The target is a protein-glutamate methylesterase from Fundidesulfovibrio, or possibly one domain of it. Its site is a largely helical patch where greasy side chains lie beside acidic and polar ones, edged by a glycine-rich loop.

Target sequence: MTARRYPPILAVGASTGGPKAVADLLAGLPAGFPGAVLVAQHLDDAFSDNLADWLGLQSGLPVTLAREGDRLLPGRVYVARGGHHLVVNAVNTLSYSDEPAACAYRPCIDALFESLAASALRPGVAVLLTGMGADGAKGLLALRGKGWLTIAQDRASSTVYGMPKAARDLGAASLVLPLSAIAAQAAKHLPRT

Starting binder, a nanobody: QVQLQESGGGLVQPGGSLRLSCIASGRDLSDYSLGWFRQVPGKERTFVSGISQIRDKTYYVNSVKGRFTISRDRAKNTVYLQMNSLKPEDTAVYYCAAFDFASDEYYWGQGTQVTVSS

Here is the predicted structure of the unmutated complex.
């Protein structure tokens, strides 16, 4: 029996102040970073497609808007499109879902994180960055329960200390770090295979 | 800080055409992701079309795809919306928008009225 090999996963959720925070995190990743990076950013659907282009200019890694059926490839950054929830499906490719219908945000960060927690992928790193509200905190807790390294951005570096605070208060974060330290910690946890 | 000024709205019959313009001052439009939104009285502003900051990729809501074309003239610091095959459902105030990812802020024009009367 031959198991399918997948890259390590770095999953990132963000809201208010998120585009710059995500850009700074991506810029801090080392050359040859082995992971696939999944980004769920709360953003008006009108500008979500443009986020991938903008992040690509800030990053040393290829950044694309995630498409239905995309394979998880090393050293690639996949940005969720607006209007839908980005999830990892049962065959470990990227898909969009309209569930949960009640989530105020599309993409919903909890949907992405919970799909990863339910997957057969090896535990990776999940990061919840600056934003208002609590989206991502429950999903981060689920990932922690599955052996993922879970990181919340600290208060001092957050534009809005809502989502990371909710994750910390819920016991979802294994680490609380300044933004400037997150990339190095993720790279240390996800060495080349 | 960017300041946006729309023009080109008006009254048109169904099937007609209009070209909206949005001239920017204070800052170069190349610093922003740009779009057109519209608002019907009593409803929230909704996305119509956008053009990406660097590669000029264009985006359209499904209801206008194939009928509307967004473009920009970088030398004139202007973005355009060519609206063809207009329908009564296109009646709205149209707003030019610039979005700055670094600051997470929108900048809006004052709007221009488009009326498609049967």
């Amino acid at each position: 029996m031959t198991a399918r090999r997948y890259p390590p996963i770095l999953a990132v959720g963000a809201s208010t102040g998120g585009p710059k925070a995500v850009a700074d995190l991506l810029a801090g990743l080392p050359a040859g970073f082995p992971g696939a990076v999944l980004v769920a950013q709360h953003l008006d659907d009108a500008f979500s497609d443009n986020l991938a282009d903008w992040l690509g200019l800030q990053s040393g890694l290829p950044v694309t808007l995630a498409r239905e059926g995309d394979r998880l490839l090393p050293g690639r950054v996949y940005v969720a499109r607006g209007g839908h929830h980005l999830v990892v499906n049962a065959v470990n490719t990227l898909s969009y879902s309209d569930e949960p219908a009640a989530c105020a945000y599309r993409p919903c960060i909890d949907a992405l994180f919970e799909s990863l927690a339910a997957s057969a992928l090896r535990p990776g790193v999940a990061v919840l960055l600056t934003g208002m509200g609590a989206d991502g905190a429950k999903g981060l807790l689920a990932l922690r329960g599955k052996g993922w390294l879970t990181i919340a951005q600290d208060r001092a570096s957050s534009t809005v200390y809502g989502m990371p605070k909710a994750a910390r208060d819920l016991g979802a974060a294994s680490l609380v770090l300044p933004l400037s330290a997150i990339a190095a910690q993720a790279a240390k946890h996800l060495p080349r295979t | 800080q960017v300041q946006l000024q729309e023009s080109g709205g008006g009254l048109v019959q169904p099937g007609g055409s209009l070209r909206l313009s949005c001239i920017a001052s204070g800052r170069d439009l190349s610093d922003y992701s740009l779009g057109w939104f519209r608002q019907v009285p009593g409803k929230e502003r909704t996305f119509v079309s956008g053009i990406s900051q660097i590669r000029d990729k264009t985006y359209y809501v499904n209801s206008v795809k194939g009928r509307f074309t967004i473009s920009r003239d970088r030398a004139k610091n202007t973005v355009y919306l060519q609206m063809n095959s207009l329908k009564p459902e296109d009646t709205a105030v149209y707003y030019c928008a610039a979005f700055d990812f670094a600051s997470d802020e929108y900048y809006w024009g004052q709007g221009t009225q488009v009326t498609v009367s049967s």

Numbering runs sequentially along each chain, not by an antibody scheme. Every structure and binding outcome here is computed, with no affinity measurement behind it. Mutations are always in the binder, and each variant is compared with the parent sequence, the best design so far.

In CDR3, Ala97 has no steady contact, Phe101 nestles among target Pro19, Leu43, Phe47, Asn50, Leu51 and Trp54, and Asp104 skims the target's loop. What do Ala97→Val, Phe101→Tyr and Asp104→Leu do to predicted affinity? They lower it. No reliable pose emerges, though a hydroxyl may suit that mostly greasy pocket poorly.

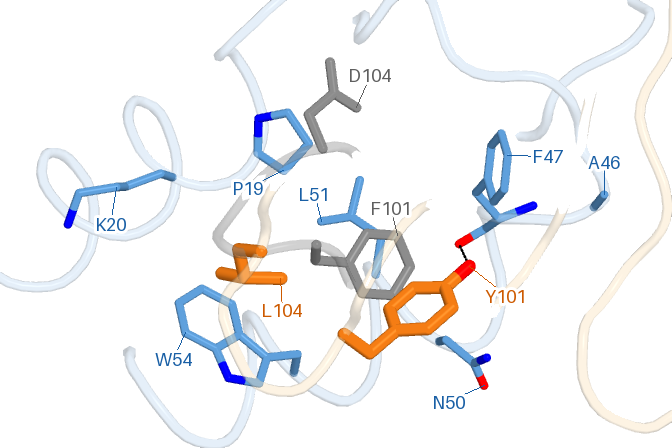
Phe101→Tyr and Asp104→Leu near target Pro19, Phe47 and Trp54, with old side chains gray, new ones orange and target residues blue. In every panel, a dashed line is a polar contact in that particular model; the text goes by what most predictions agree on, which may be fewer bonds.

CDR1's Ser33 touches target Phe47 and Asn50, Leu34 grazes that phenylalanine, and CDR3's Tyr106 packs against it while hydrogen-bonding to target Asp44. Is modelled binding worse or better with Ser33→Ala, Leu34→Ile and Tyr106→Ser? Worse. The complex is too uncertain to show why.

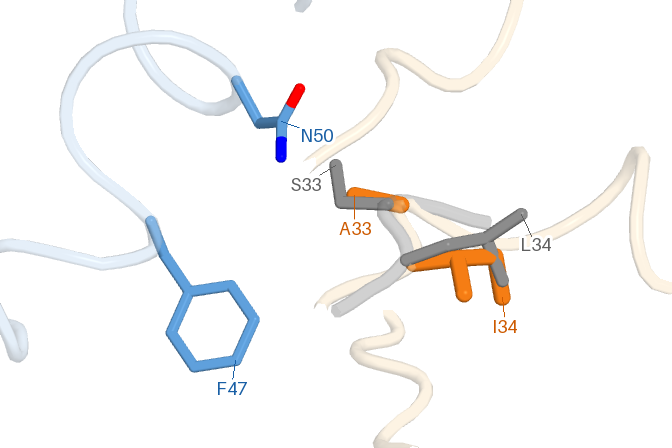
Ser33→Ala and Leu34→Ile beside target Phe47 and Asn50.

CDR2's Arg55 forms a salt bridge with target Asp53, and CDR3's Phe99 rests on target Leu43 and Phe47. Would Arg55→Ser, Phe99→His and Tyr106→Thr make binding weaker or stronger? Probably neither; the prediction is roughly equal, so the parent sequence stays. Ser55 hydrogen-bonds to target Asp53, His99 keeps target Phe47, and Thr106 loses contact. The original side chains look replaceable.

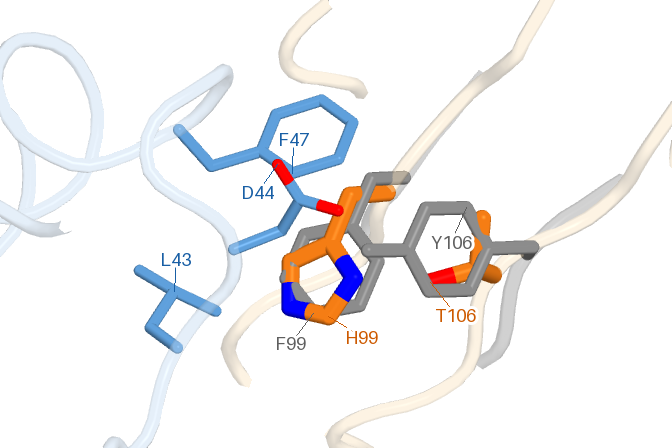
Phe99→His and Tyr106→Thr by target Leu43, Asp44 and Phe47.

Phe99 and Tyr106 both lean on target Phe47, while Ser103 touches nothing steadily. Should Phe99→Lys, Ser103→Ile and Tyr106→Thr go into affinity maturation? Yes; predicted binding improves greatly, making this the parent sequence. Lys99 still meets target Phe47, Thr106 only brushes it, and Ile103 stays clear. Binder Asp104 now packs on target Gly17 and Pro19, and binder Ile51 gains a backbone hydrogen bond to target Asn50. CDR3 may be settling more snugly.

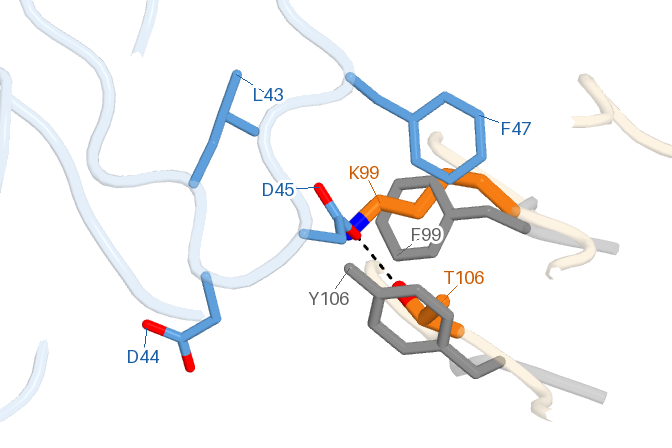
Phe99→Lys and Tyr106→Thr near target Leu43, Asp44 and Phe47.

Ser33 now touches target Asn50, Phe101 fills its pocket, and Asp104 hydrogen-bonds to the backbone of target Gly17. What do Ser33→Ala, Phe101→Tyr and Asp104→Asn do to computed affinity? They cut it sharply, leaving no trustworthy pose. Even conservative changes may upset these CDR3 contacts.

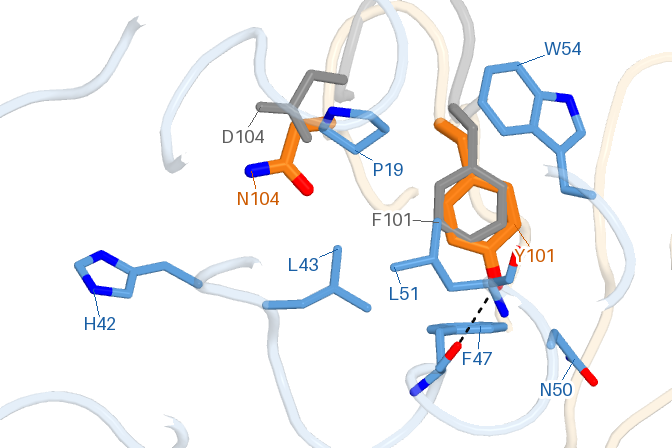
Phe101→Tyr and Asp104→Asn with target Pro19, Leu43 and Trp54.

In CDR2, Ile54 and Arg55 both touch target Leu57, and the arginine also pairs with target Asp53. Is predicted binding worse or better with Ile54→Phe and Arg55→Ser? Better, and both join the parent sequence. Phe54 spans target Trp54 and Leu57, while Ser55 has no steady partner. Broader hydrophobic contact plausibly outweighs the lost salt bridge.

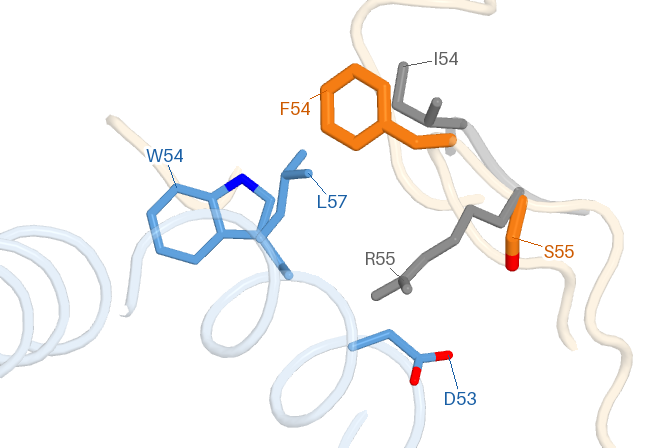
Ile54→Phe and Arg55→Ser facing target Asp53, Trp54 and Leu57.

Ala97 and Lys99 lie against target Phe47, as does Phe101 in its pocket. Would Ala97→Pro, Lys99→Arg and Phe101→Gly bind weaker or stronger? Much weaker, the prediction says, with no convincing pose. Glycine would empty the pocket, and proline could distort the base of CDR3.

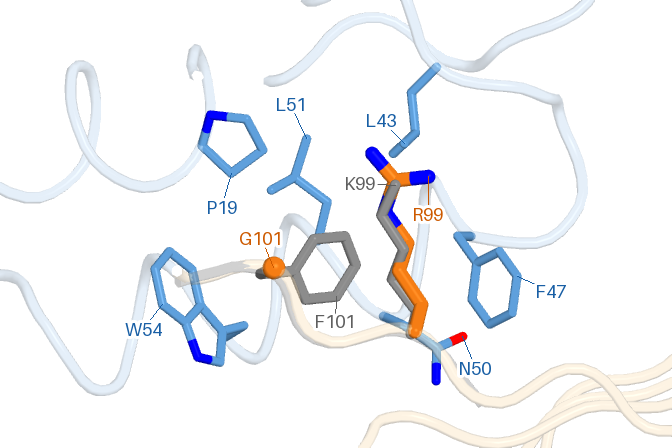
Phe101→Gly and Lys99→Arg, overlaid on the earlier design's pose, near target Pro19, Phe47 and Trp54.

Ser33 sits against target Asn50, and CDR2's Gln53 grazes target Trp54. Should Ser33→Ala and Gln53→Tyr be taken forward? No; they seem to undermine modelled binding badly. Ala33 keeps its contact and Tyr53 packs on target Trp54 and Leu57, while binder Ile51, Tyr59 and Ala97 each lose an interaction. The contacts offer no clear explanation.

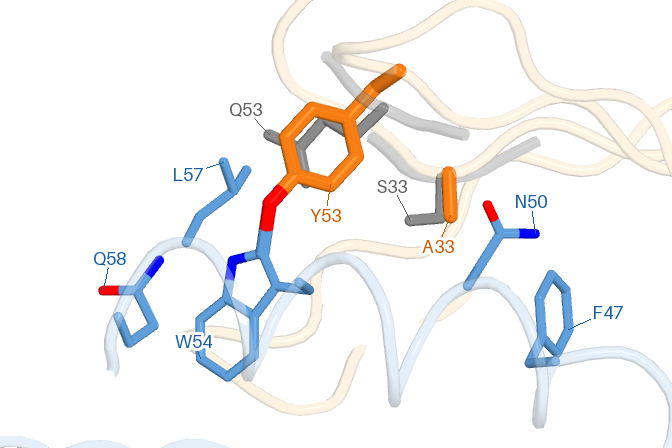
Gln53→Tyr and Ser33→Ala by target Asn50, Trp54 and Leu57.

Phe54 covers target Trp54 and Leu57, CDR2's Tyr59 touches target Asp49 and Asn50, and Asp104 holds the target's loop. What do Phe54→Asn, Tyr59→Phe and Asp104→Leu do to expected affinity? They reduce it steeply. Phe59 adds target Asp53, but Asn54 loses the tryptophan and Leu104 keeps only target Pro19. Giving up both aromatic packing and a hydrogen bond is a likely cause.

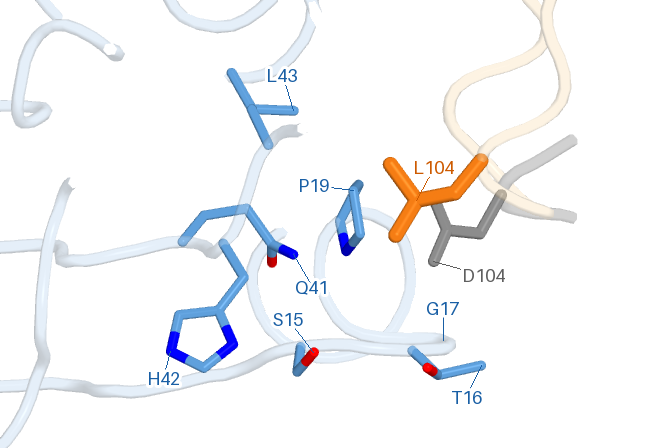
Asp104→Leu against target Thr16, Gly17 and Pro19.

CDR2's Ser52 brushes target Asn50 and Asp53, and CDR3's Ala102 just reaches target Lys20 and Trp54. Is computed binding worse or better with Ser52→Thr and Ala102→Leu? Worse. Both pack more fully, and new hydrogen bonds form nearby, but binder Asp104 loses its packing on target Gly17. Extra bulk may nudge the loops out of place.

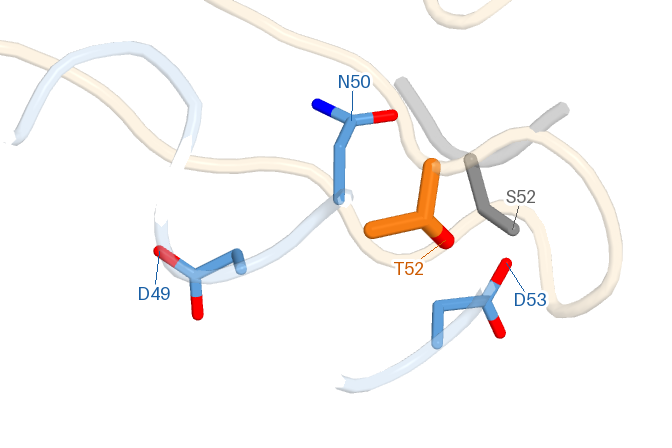
Ser52→Thr beside target Asp49, Asn50 and Asp53.

Tyr59 rests on target Asp49 and Asn50, and Phe101 is pocketed between target Pro19 and Trp54. Would Tyr59→Arg and Phe101→Trp weaken or strengthen binding? They are predicted to weaken it greatly. Arg59 gains a salt bridge to target Asp49 and Trp101 keeps the same neighbours, yet binder Asp104 again stops packing on target Gly17. The larger ring may prop CDR3 away.

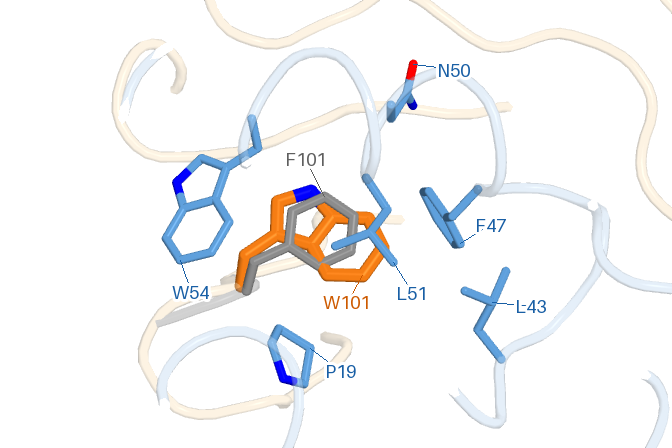
Phe101→Trp among target Pro19, Phe47, Leu51 and Trp54.

CDR1's Ser30 has no steady partner, Ser33 touches target Asn50, and Gln53 skims target Trp54. Should Ser30→Lys, Ser33→Ala and Gln53→Trp be kept? Yes; they seem to boost predicted binding and enter the parent sequence. Ala33 packs on target Phe47 and Asn50, and binder Asp31 now packs against and hydrogen-bonds to target Trp54. Lys30 and Trp53 make no steady contact, so any help from them is probably indirect. The interactions lost with Tyr53 vanish here too, suggesting they are dispensable.

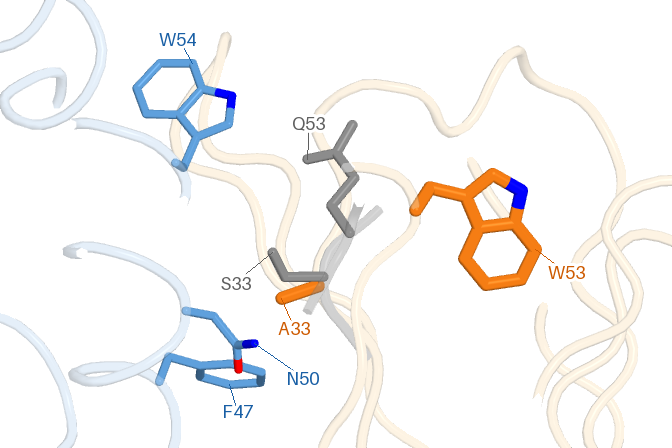
Ser33→Ala and Gln53→Trp near target Phe47, Asn50 and Trp54.

CDR2's Ile51 and Ser55 lightly touch target Asn50 and Asp53 respectively, while Asp104 grips target Gly17 and Pro19. What do Ile51→Val, Ser55→Gly and Asp104→Met do to modelled affinity? It plunges, and no dependable pose remains. Methionine cannot reproduce aspartate's hydrogen bond, which may contribute.

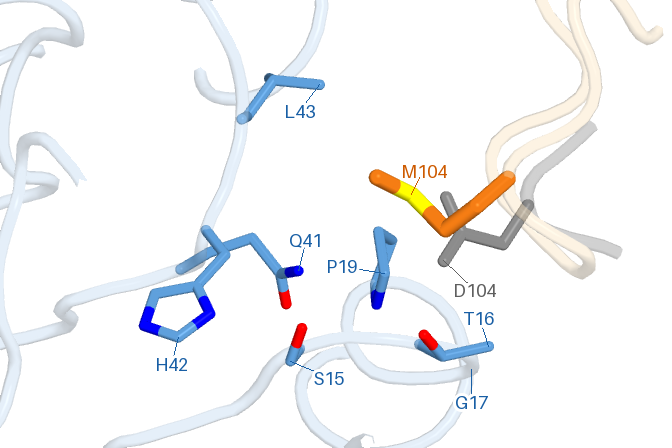
Asp104→Met alongside target Thr16, Gly17 and Pro19.

Ala33 fits against target Phe47 and Asn50, Ile51 grazes the latter, and Phe101 occupies its pocket. Is predicted binding worse or better with Ala33→Ile, Ile51→Gln and Phe101→Glu? Far worse, with no credible pose. Burying a charge among hydrophobic residues is probably costly, and isoleucine may crowd position 33.

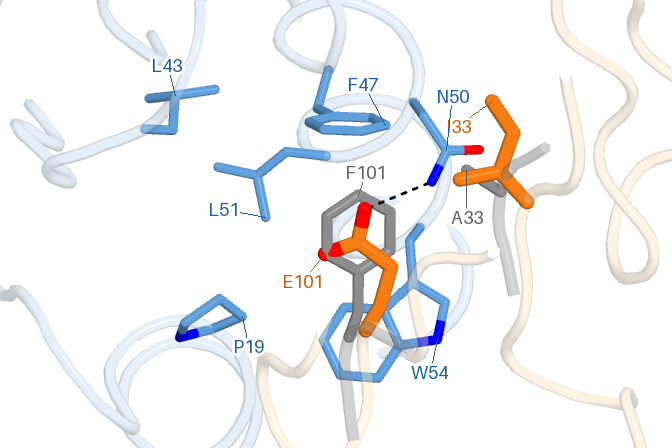
Phe101→Glu and Ala33→Ile amid target Phe47, Asn50 and Leu51.

Binder Asp31, Phe54 and Phe101 all touch target Trp54. Would Asp31→Phe, Phe54→Trp and Phe101→Tyr bind weaker or stronger? Considerably weaker, by prediction. Phe31 trades the hydrogen bond to that tryptophan for packing on target Leu57, and binder Trp54 loses target Asn50. Tyr101 hydrogen-bonds to the backbone of target Phe47 and Leu51, but that may not repay burying its hydroxyl.

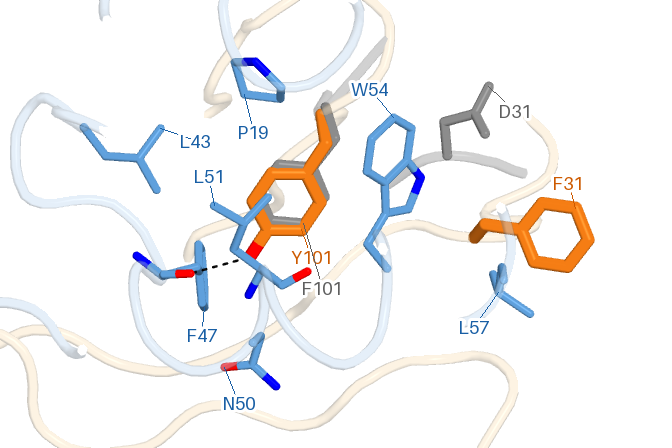
Phe101→Tyr and Asp31→Phe near target Phe47, Leu51, Trp54 and Leu57.

CDR2's Lys57 forms a salt bridge with target Asp53, and Asp104 bonds to target Gly17. Should Lys57→Tyr and Asp104→Ile advance? No; computed binding drops sharply, and the pose is unresolved. Removing two polar anchors at once is the likely problem.

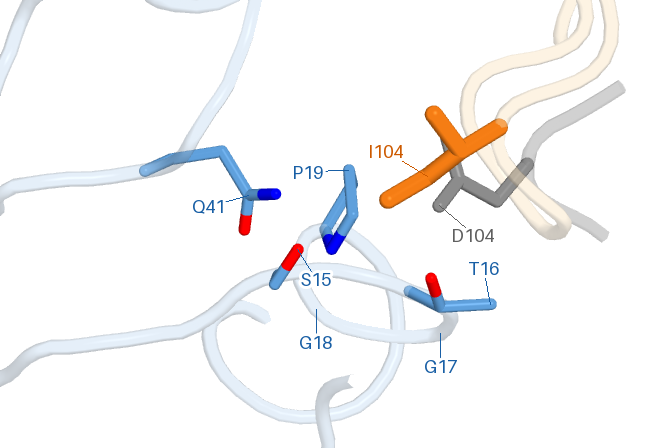
Asp104→Ile next to target Thr16, Gly17 and Pro19.

The best design overall carries Ser30→Lys, Ser33→Ala, Gln53→Trp, Ile54→Phe, Arg55→Ser, Phe99→Lys, Ser103→Ile and Tyr106→Thr. It is predicted to bind far better than the starting nanobody, with a confidently modelled interface.

Final sequence: QVQLQESGGGLVQPGGSLRLSCIASGRDLKDYALGWFRQVPGKERTFVSGISWFSDKTYYVNSVKGRFTISRDRAKNTVYLQMNSLKPEDTAVYYCAAKDFAIDETYWGQGTQVTVSS

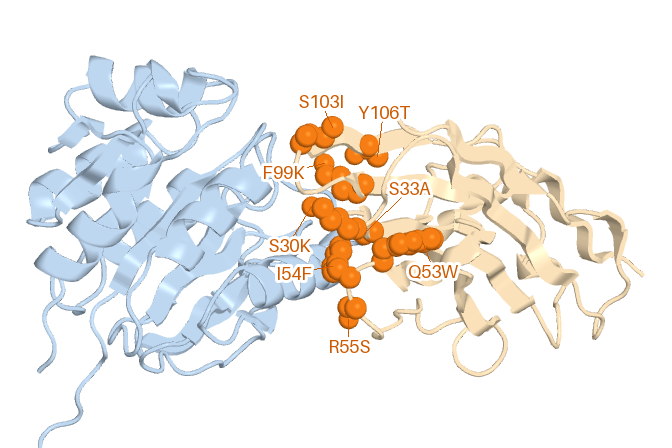
The final complex, target pale blue and binder pale orange, with side chains that differ from the start as orange spheres.

So what does this target want? Mutations always came in groups, so each position's role is inferred. The predictions favor phenylalanine at binder position 101, in the pocket lined by target Pro19, Leu43, Leu51 and Trp54, and aspartate at 104, bonded to the backbone of target Gly17. Every variant changing either fared worse. They also favor phenylalanine at 54 across target Trp54 and Leu57, a small residue at 33, Asp31 bonded to target Trp54, and Lys57 paired with target Asp53. The binder's framework Phe37 and Phe47 cover target Ala46, Tyr59 meets target Asp49 and Asp53, and positions 99 and 106 need no aromatic ring.

The same predictions argue against polar, larger or missing side chains at 101, greasy ones at 104, and added bulk at 52 and 102 together. More contacts alone do not make a better predicted binder.